# Shaping a minibinder against a Pseudomonadota nuclease

The target is a nuclease from Pseudomonadota, possibly a single domain of it: MPLASLLCLVVAISDGDTLTARCGTPGAYQQVKVRIAAIDAPESRQAYGQKSRQNLARLCFKQRATLQPVDEDSYGRTVANVRCGGTDVATAQVRAGLAWVYTPYATGHPHLAPLQQQARSHGTGLWSQPRPLAPWDYRHRRSQRNQR

The starting design is an 88-residue minibinder: QSSLPSLEEMNRRYRKDPGTEDLYYLFAYMKQLVGDSDDPEDDALKEQLNQALKDQDKDAAIAVVREAARRDGDELADFFIERIRRPR

Structure prediction before any mutation:
Amino acid sequence: MPLASLLCLVVAISDGDTLTARCGTPGAYQQVKVRIAAIDAPESRQAYGQKSRQNLARLCFKQRATLQPVDEDSYGRTVANVRCGGTDVATAQVRAGLAWVYTPYATGHPHLAPLQQQARSHGTGLWSQPRPLAPWDYRHRRSQRNQR
Amino acid sequence: QSSLPSLEEMNRRYRKDPGTEDLYYLFAYMKQLVGDSDDPEDDALKEQLNQALKDQDKDAAIAVVREAARRDGDELADFFIERIRRPR
Repeated sequence: MPLASLLCLVVAISDGDTLTARCGTPGAYQQVKVRIAAIDAPESRQAYGQKSRQNLARLCFKQRATLQPVDEDSYGRTVANVRCGGTDVATAQVRAGLAWVYTPYATGHPHLAPLQQQARSHGTGLWSQPRPLAPWDYRHRRSQRNQR
Repeated sequence: QSSLPSLEEMNRRYRKDPGTEDLYYLFAYMKQLVGDSDDPEDDALKEQLNQALKDQDKDAAIAVVREAARRDGDELADFFIERIRRPR
């Protein structure tokens, strides 16, 4: 039942878990800002943020994508499962150590936690760091610094 | 002070003339690079890009976007621009 799936063209990459897609058919195209479900990538200024963004761009930029929307976040982005060229993007990012599994949107993705653990044990990508900082902790530290 | 067209406006232009697809991608990347900056140098680049888009001058648009990317420090600029220039 793929009626919820959208066929799109990826037109911009913001960071390792966020892209912009143009979806639909000629005469009815819509722009959709997409947050990839189940993962949280390092922020652009965070360690591995640019590498994460580069990998998403390699997979998706100017490529056809299939989106399965699952929610809309508080920023108005569509939260979706994304395949680019047949590749499940959340899987690719986690396997490469370029994103963290993000539990609030990880329902339906039970395969991601073992892949994250495999990346951790092999020191892959961001897991090569002695004390990797999760993006949500990175954002929290920035908020506390701004309060001072 | 210059502003860039909205993404909706650019999408309408592309639909009318599919030969402008590369310019659409350059525009989308430029908006990512400069965002809502008020910097006078960014305003000058926005104006230059708007003129290149109006003229459908791909080389001029690339030059503007490359300079914006240099100012931003985007390490992926060459990747994005090369991917835009290639068919498909």

The site spans a target helix carrying Q50, R53, Q54, A57 and R58, strands carrying V11, I13, T20, R22, Q31 and K62, and loops carrying P26, G27, Y29 and F61. It mixes hydrophobic surface with polar and positively charged side chains. At the start, binder helix 1 lies against target R22, Y29 and Q31, helix 2 crosses the strands, and helix 5 and its flanking loops meet the target helix, F61 and K62.

All structures and effects on binding described here come from computation, not from laboratory measurement. Each variant is built on the running best and compared with it.

## F to Y at position 79 and R to Q at position 83

Replacing both F79 and R83 gives a variant that ranks far worse than the start. Binder F79 originally rests on target A57 and R58, while binder R83 lies against target F61 and K62 and hydrogen-bonds to both. The variant cannot be placed reliably on the target, and this pair alone does not show which replacement is responsible. Neither is kept.

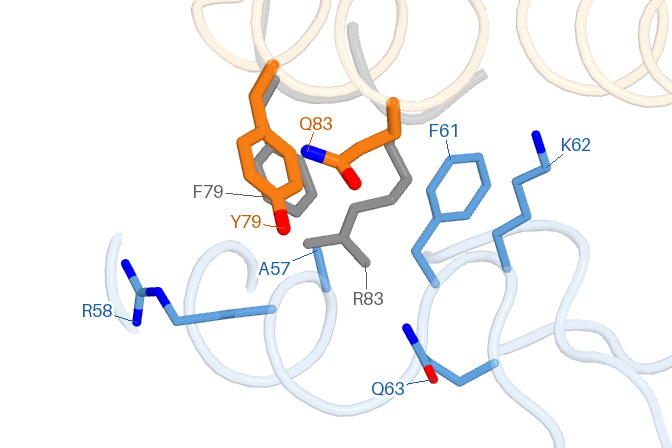
F to Y at position 79 and R to Q at position 83 are overlaid on the earlier pose, with old side chains gray, new ones orange, and target A57, R58, F61 and K62 blue. In every panel, a dashed line is a polar contact in that particular model; the discussion ignores those that don't recur across predictions.

## L to F at position 7

With F in place of L7, the design ranks far better and becomes the running best. Both side chains reach from helix 1 to target Q31, but a flat ring may cover that residue more fully. Other contacts shift: binder Y24 gains target R22, for example, while binder D22 loses its salt bridge to target K62. The contacts alone do not explain so large a gain.

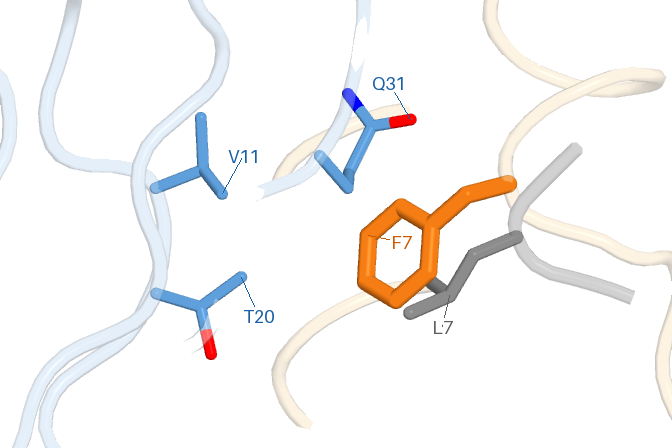
L to F at position 7 is shown with target V11, T20 and Q31.

## R to E at position 15 and D to H at position 72

Introducing E15 and H72 together ranks better, and both carry forward. Binder R15 only grazes target P26 and G27, whereas E15 settles against target P26 and Y29 and hydrogen-bonds to the G27 backbone. Position 72, in helix 4, merely brushes target R45 before and after. A carboxylate is a good hydrogen-bond acceptor, so E15 offers a plausible explanation, but its effect is not isolated.

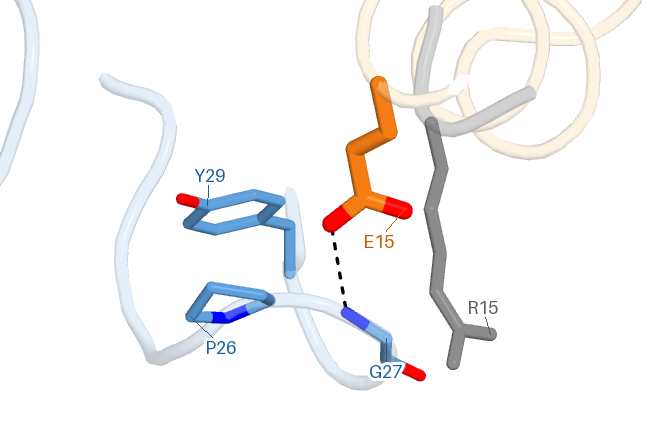
R to E at position 15 appears beside target P26, G27 and Y29.

## F to Y at position 7

Changing F7 to Y ranks better, giving a new running best. The ring stays on target Q31 and now also reaches T20, while binder N11 and Y14 pick up contact with target Y29. Tyrosine's hydroxyl probably suits these polar surroundings while preserving the aromatic face.

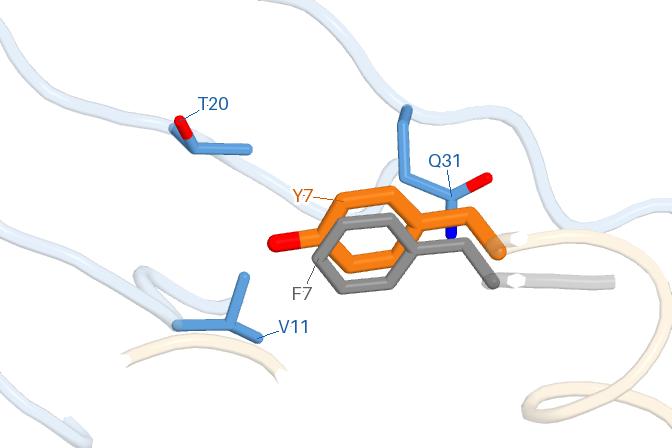
F to Y at position 7 is drawn with target V11, T20 and Q31.

## Y to R at position 24

The variant with R in place of Y24 ranks far worse and is dropped. In the running best, this helix 2 tyrosine contacts target V11 and R22 and hydrogen-bonds to target Q31. With arginine, no dependable pose emerges. Likely causes are the loss of the ring and the arrival of a positive charge beside target R22.

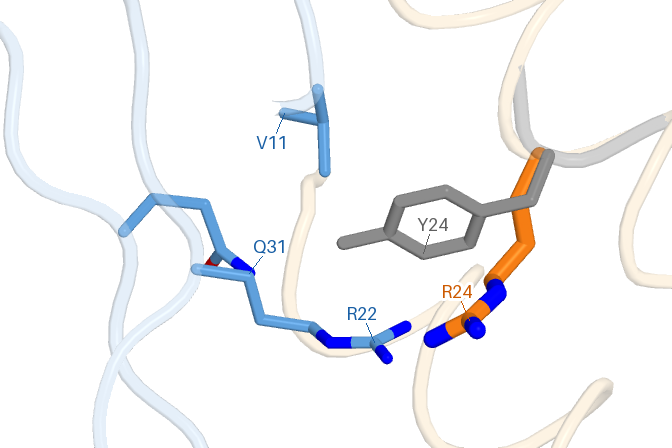
Y to R at position 24 is overlaid on the earlier pose, near target V11, R22 and Q31.

## L to K at position 76

Putting K at position 76 ranks far worse, so L76 stays. This loop leucine lies against target Q50, R53 and Q54. The lysine variant's placement is too uncertain to read contacts from, but repulsion from target R53 is a reasonable inference.

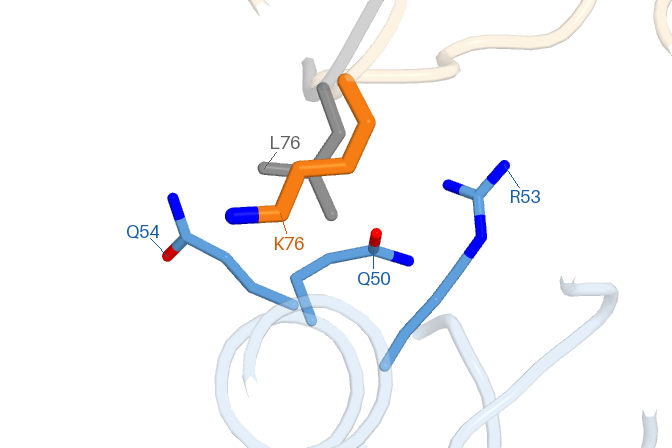
L to K at position 76 is overlaid on the earlier pose, near target Q50, R53 and Q54.

## Q to N at position 32 and R to Q at position 88

Together, N32 and Q88 leave the ranking about the same, and neither is adopted. In helix 2, Q32 only skims the target, whereas the shorter N32 hydrogen-bonds to target S14 and the I13 backbone. At the binder's end, position 88 gives up a faint contact with target K62. Binder Y7 also loses target T20, so gains and losses may cancel.

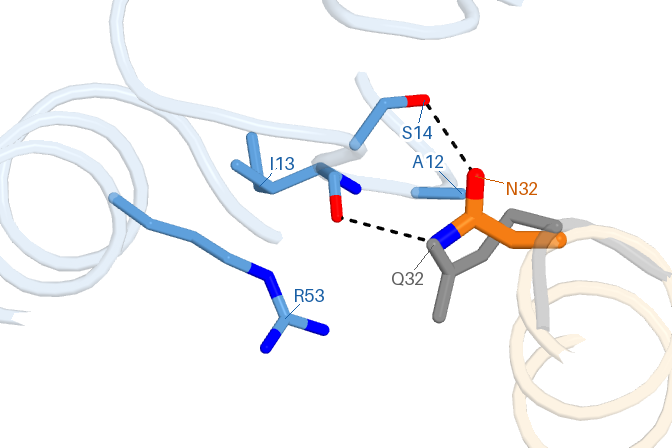
Q to N at position 32 is shown with target A12, I13, S14 and R53.

## F to L at position 80

The design ranks worse when L replaces F80, and the phenylalanine is retained. From helix 5, its ring touches target I13, R53, A57 and F61, bridging strand, helix and loop. Leucine keeps only F61. It is still hydrophobic, but apparently too small to fill this space.

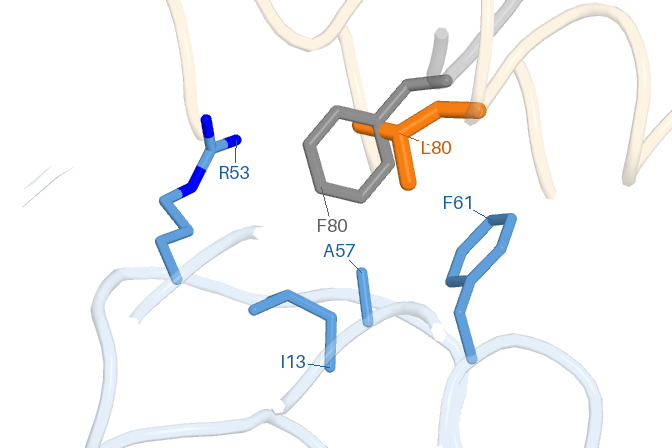
F to L at position 80 appears among target I13, R53, A57 and F61.

## N to L at position 11 and A to Y at position 28

Combining L11 with Y28 ranks worse, and the pair is set aside. Binder L11 keeps target Y29 and adds R22, but cannot make the hydrogen bond from N11 to target Q31. Binder Y28 keeps alanine's contact with target V11 and forms its own hydrogen bond to Q31. Meanwhile, binder Y7, Y14 and E15 lose their links to target T20, Y29 and the G27 backbone, respectively. Either replacement might be nudging helix 1 out of place.

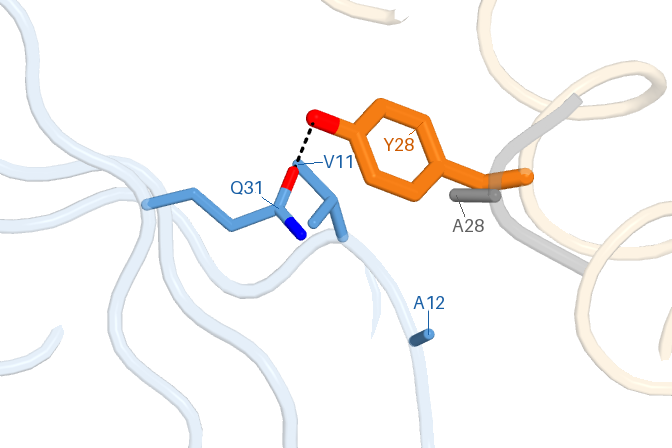
A to Y at position 28 is drawn with target V11, A12 and Q31.

## Y to F at position 7 and D to P at position 74

Returning position 7 to F while placing P at 74 ranks far worse, so both are discarded. Binder F7 holds target Q31 but loses T20. In the loop, proline removes the salt bridge from D74 to target R53 and makes no lasting contact of its own. The earlier comparison of F and Y suggests that position 7 explains part of the drop; the lost charge or proline's rigid backbone may add to it.

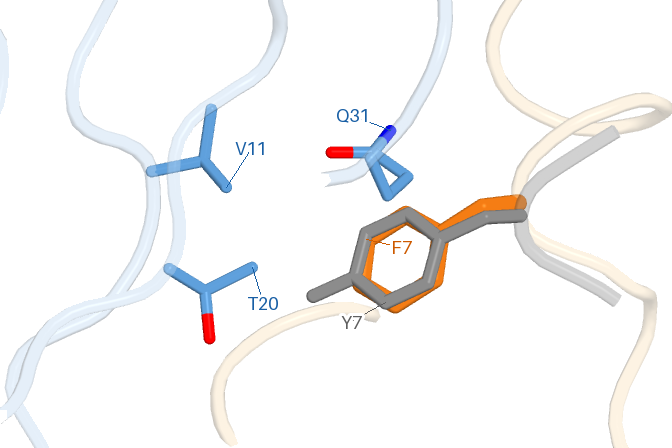
Y to F at position 7 is shown beside target V11, T20 and Q31.

## L to D at position 76

With D replacing L76, the variant ranks about level with the running best, which keeps leucine. Aspartate gives up target Q50 but forms a salt bridge with R53 and a hydrogen bond to Q54. These polar interactions seem to compensate for leucine's packing. The contrast with lysine suggests that avoiding positive charge here matters more than staying hydrophobic.

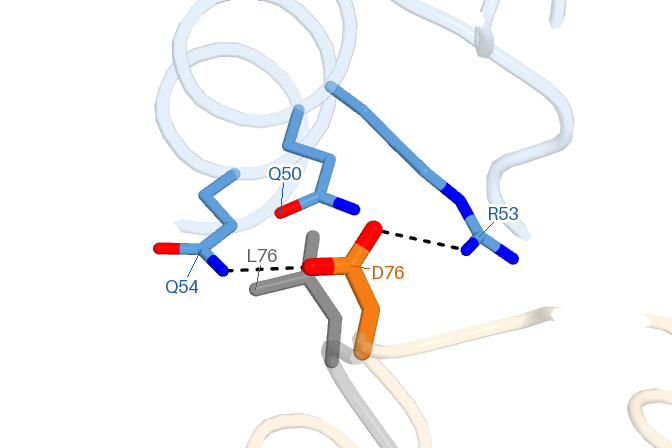
L to D at position 76 appears with target Q50, R53 and Q54.

## F to G at position 79

Reducing F79 to G makes little difference to the ranking and is not carried forward. The ring's contacts with target Q54 and A57 vanish, while hydrogen bonds appear from binder Y29 to target R53 and from binder R83 to the target F61 backbone. Either these compensate or the ring contributes little.

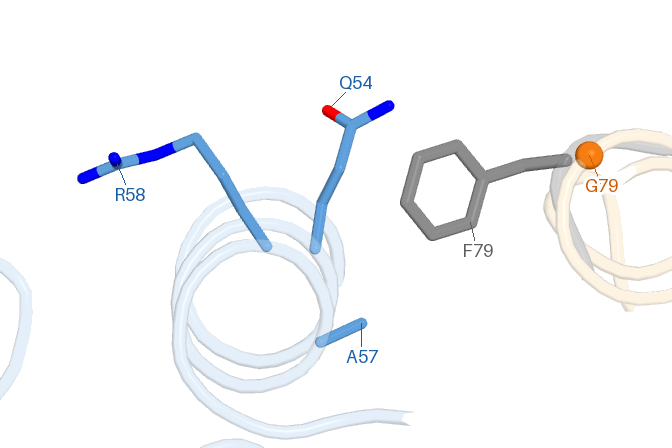
F to G at position 79 is drawn with target Q54, A57 and R58.

## F to Y at position 79

On its own, Y in place of F79 ranks about the same, and F79 remains. Tyrosine rests on target Q54 and A57 just as phenylalanine does. This points to R to Q at position 83 as the likelier cause of the first variant's drop, although the surrounding design has since changed.

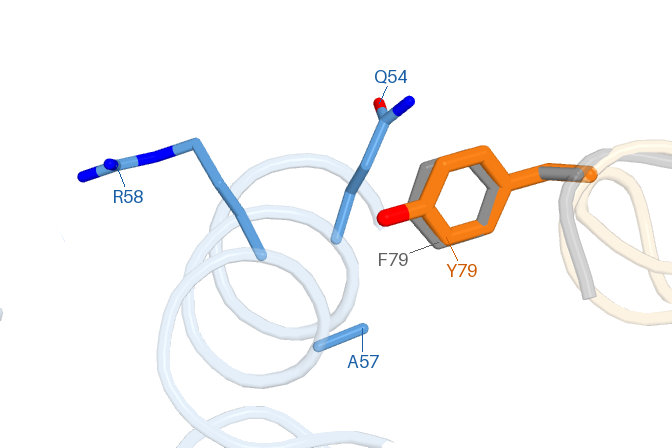
F to Y at position 79 is shown with target Q54, A57 and R58.

## Y to Q at position 14

The ranking is essentially unchanged when Q replaces Y14, so the running best stands. Tyrosine lies against target R22 and Y29, while glutamine instead hydrogen-bonds to R22. This looks like an even trade between packing and a polar contact.

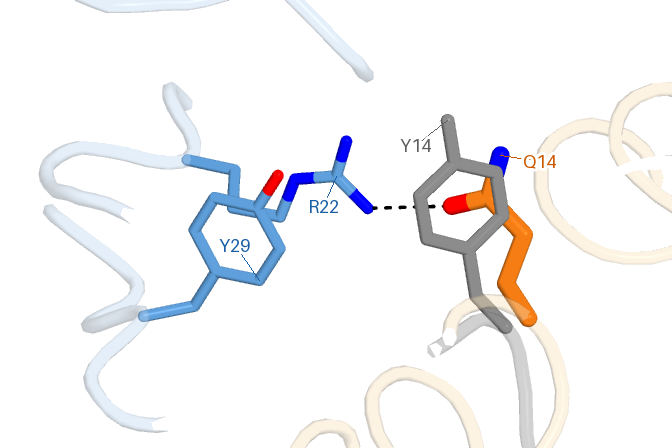
Y to Q at position 14 appears beside target R22 and Y29.

## R to Y at position 83

Exchanging R83 for Y ranks far worse, and arginine is kept. Binder R83 lies along target F61 and hydrogen-bonds through its backbone to target K62; the variant yields no trustworthy pose. Tyrosine has the same backbone, so arginine's flexible reach or charge probably matters, consistent with the variant containing Q83.

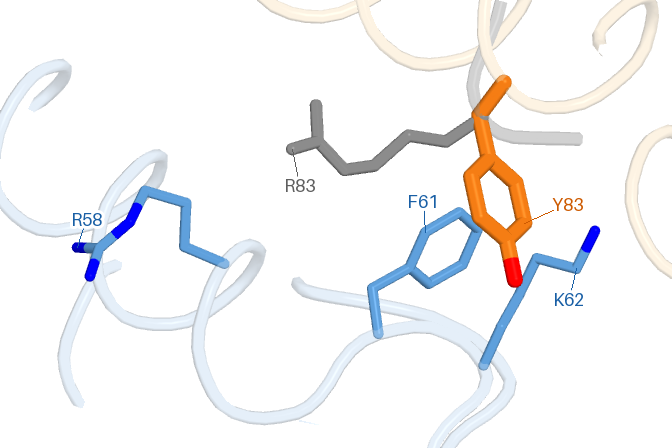
R to Y at position 83 is overlaid on the earlier pose, near target R58, F61 and K62.

## Y to D at position 14 and D to E at position 74

The variant carrying D14 and E74 ranks worse and is not retained. Binder D14 trades packing against target R22 and Y29 for a salt bridge with R22, while E74 preserves the bridge to target R53. Binder Y7, A28 and E75 lose target T20, V11 and Q50, respectively. The added charge pairing may not repay the lost packing, but the two replacements cannot be judged separately.

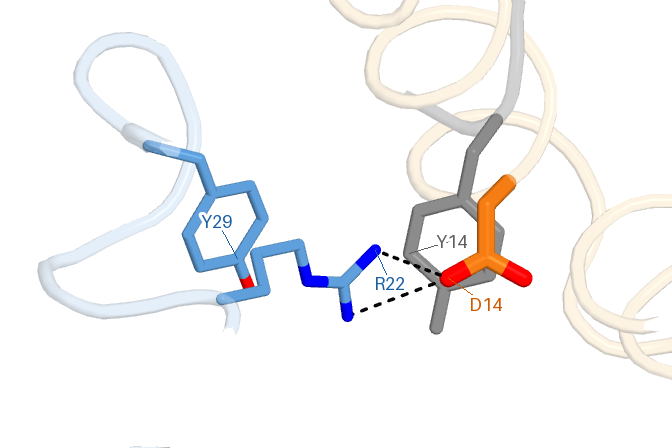
Y to D at position 14 is drawn with target R22 and Y29.

## The overall best and what this target wants

The best design ranks far better than the start and carries L to Y at position 7, R to E at position 15 and D to H at position 72.

Its sequence is: QSSLPSYEEMNRRYEKDPGTEDLYYLFAYMKQLVGDSDDPEDDALKEQLNQALKDQDKDAAIAVVREAARRHGDELADFFIERIRRPR

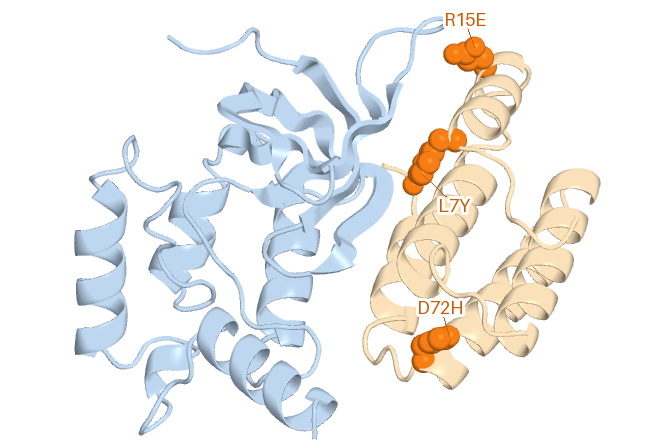
The whole final complex shows the target in pale blue and the binder in pale orange, with side chains that differ from the start as orange spheres.

The predicted interface is confident. On binder helix 1, the predictions favor an aromatic residue at position 7, with tyrosine the best of those tried against target T20 and Q31. They also favor E15 beside the target's P26 loop, though it was tested only with H72. On helix 2, Y24 supplies a ring against target V11 and a hydrogen bond to Q31, while the untested Y25 covers target V11, F61 and K62.

Across the site, the predictions favor the large ring of binder F80 between target I13, A57 and F61, arginine at position 83, and probably an acid at 74 facing target R53. Position 76 accepts leucine or aspartate, position 79 tolerates glycine or tyrosine, and position 14 tolerates glutamine.

For predicted binding, avoid positive charge at binder positions 24 and 76, which face target arginines, along with shrinking F80 or replacing R83. An extra hydrogen bond or salt bridge does not guarantee a better rank, so weigh each against the contacts lost elsewhere.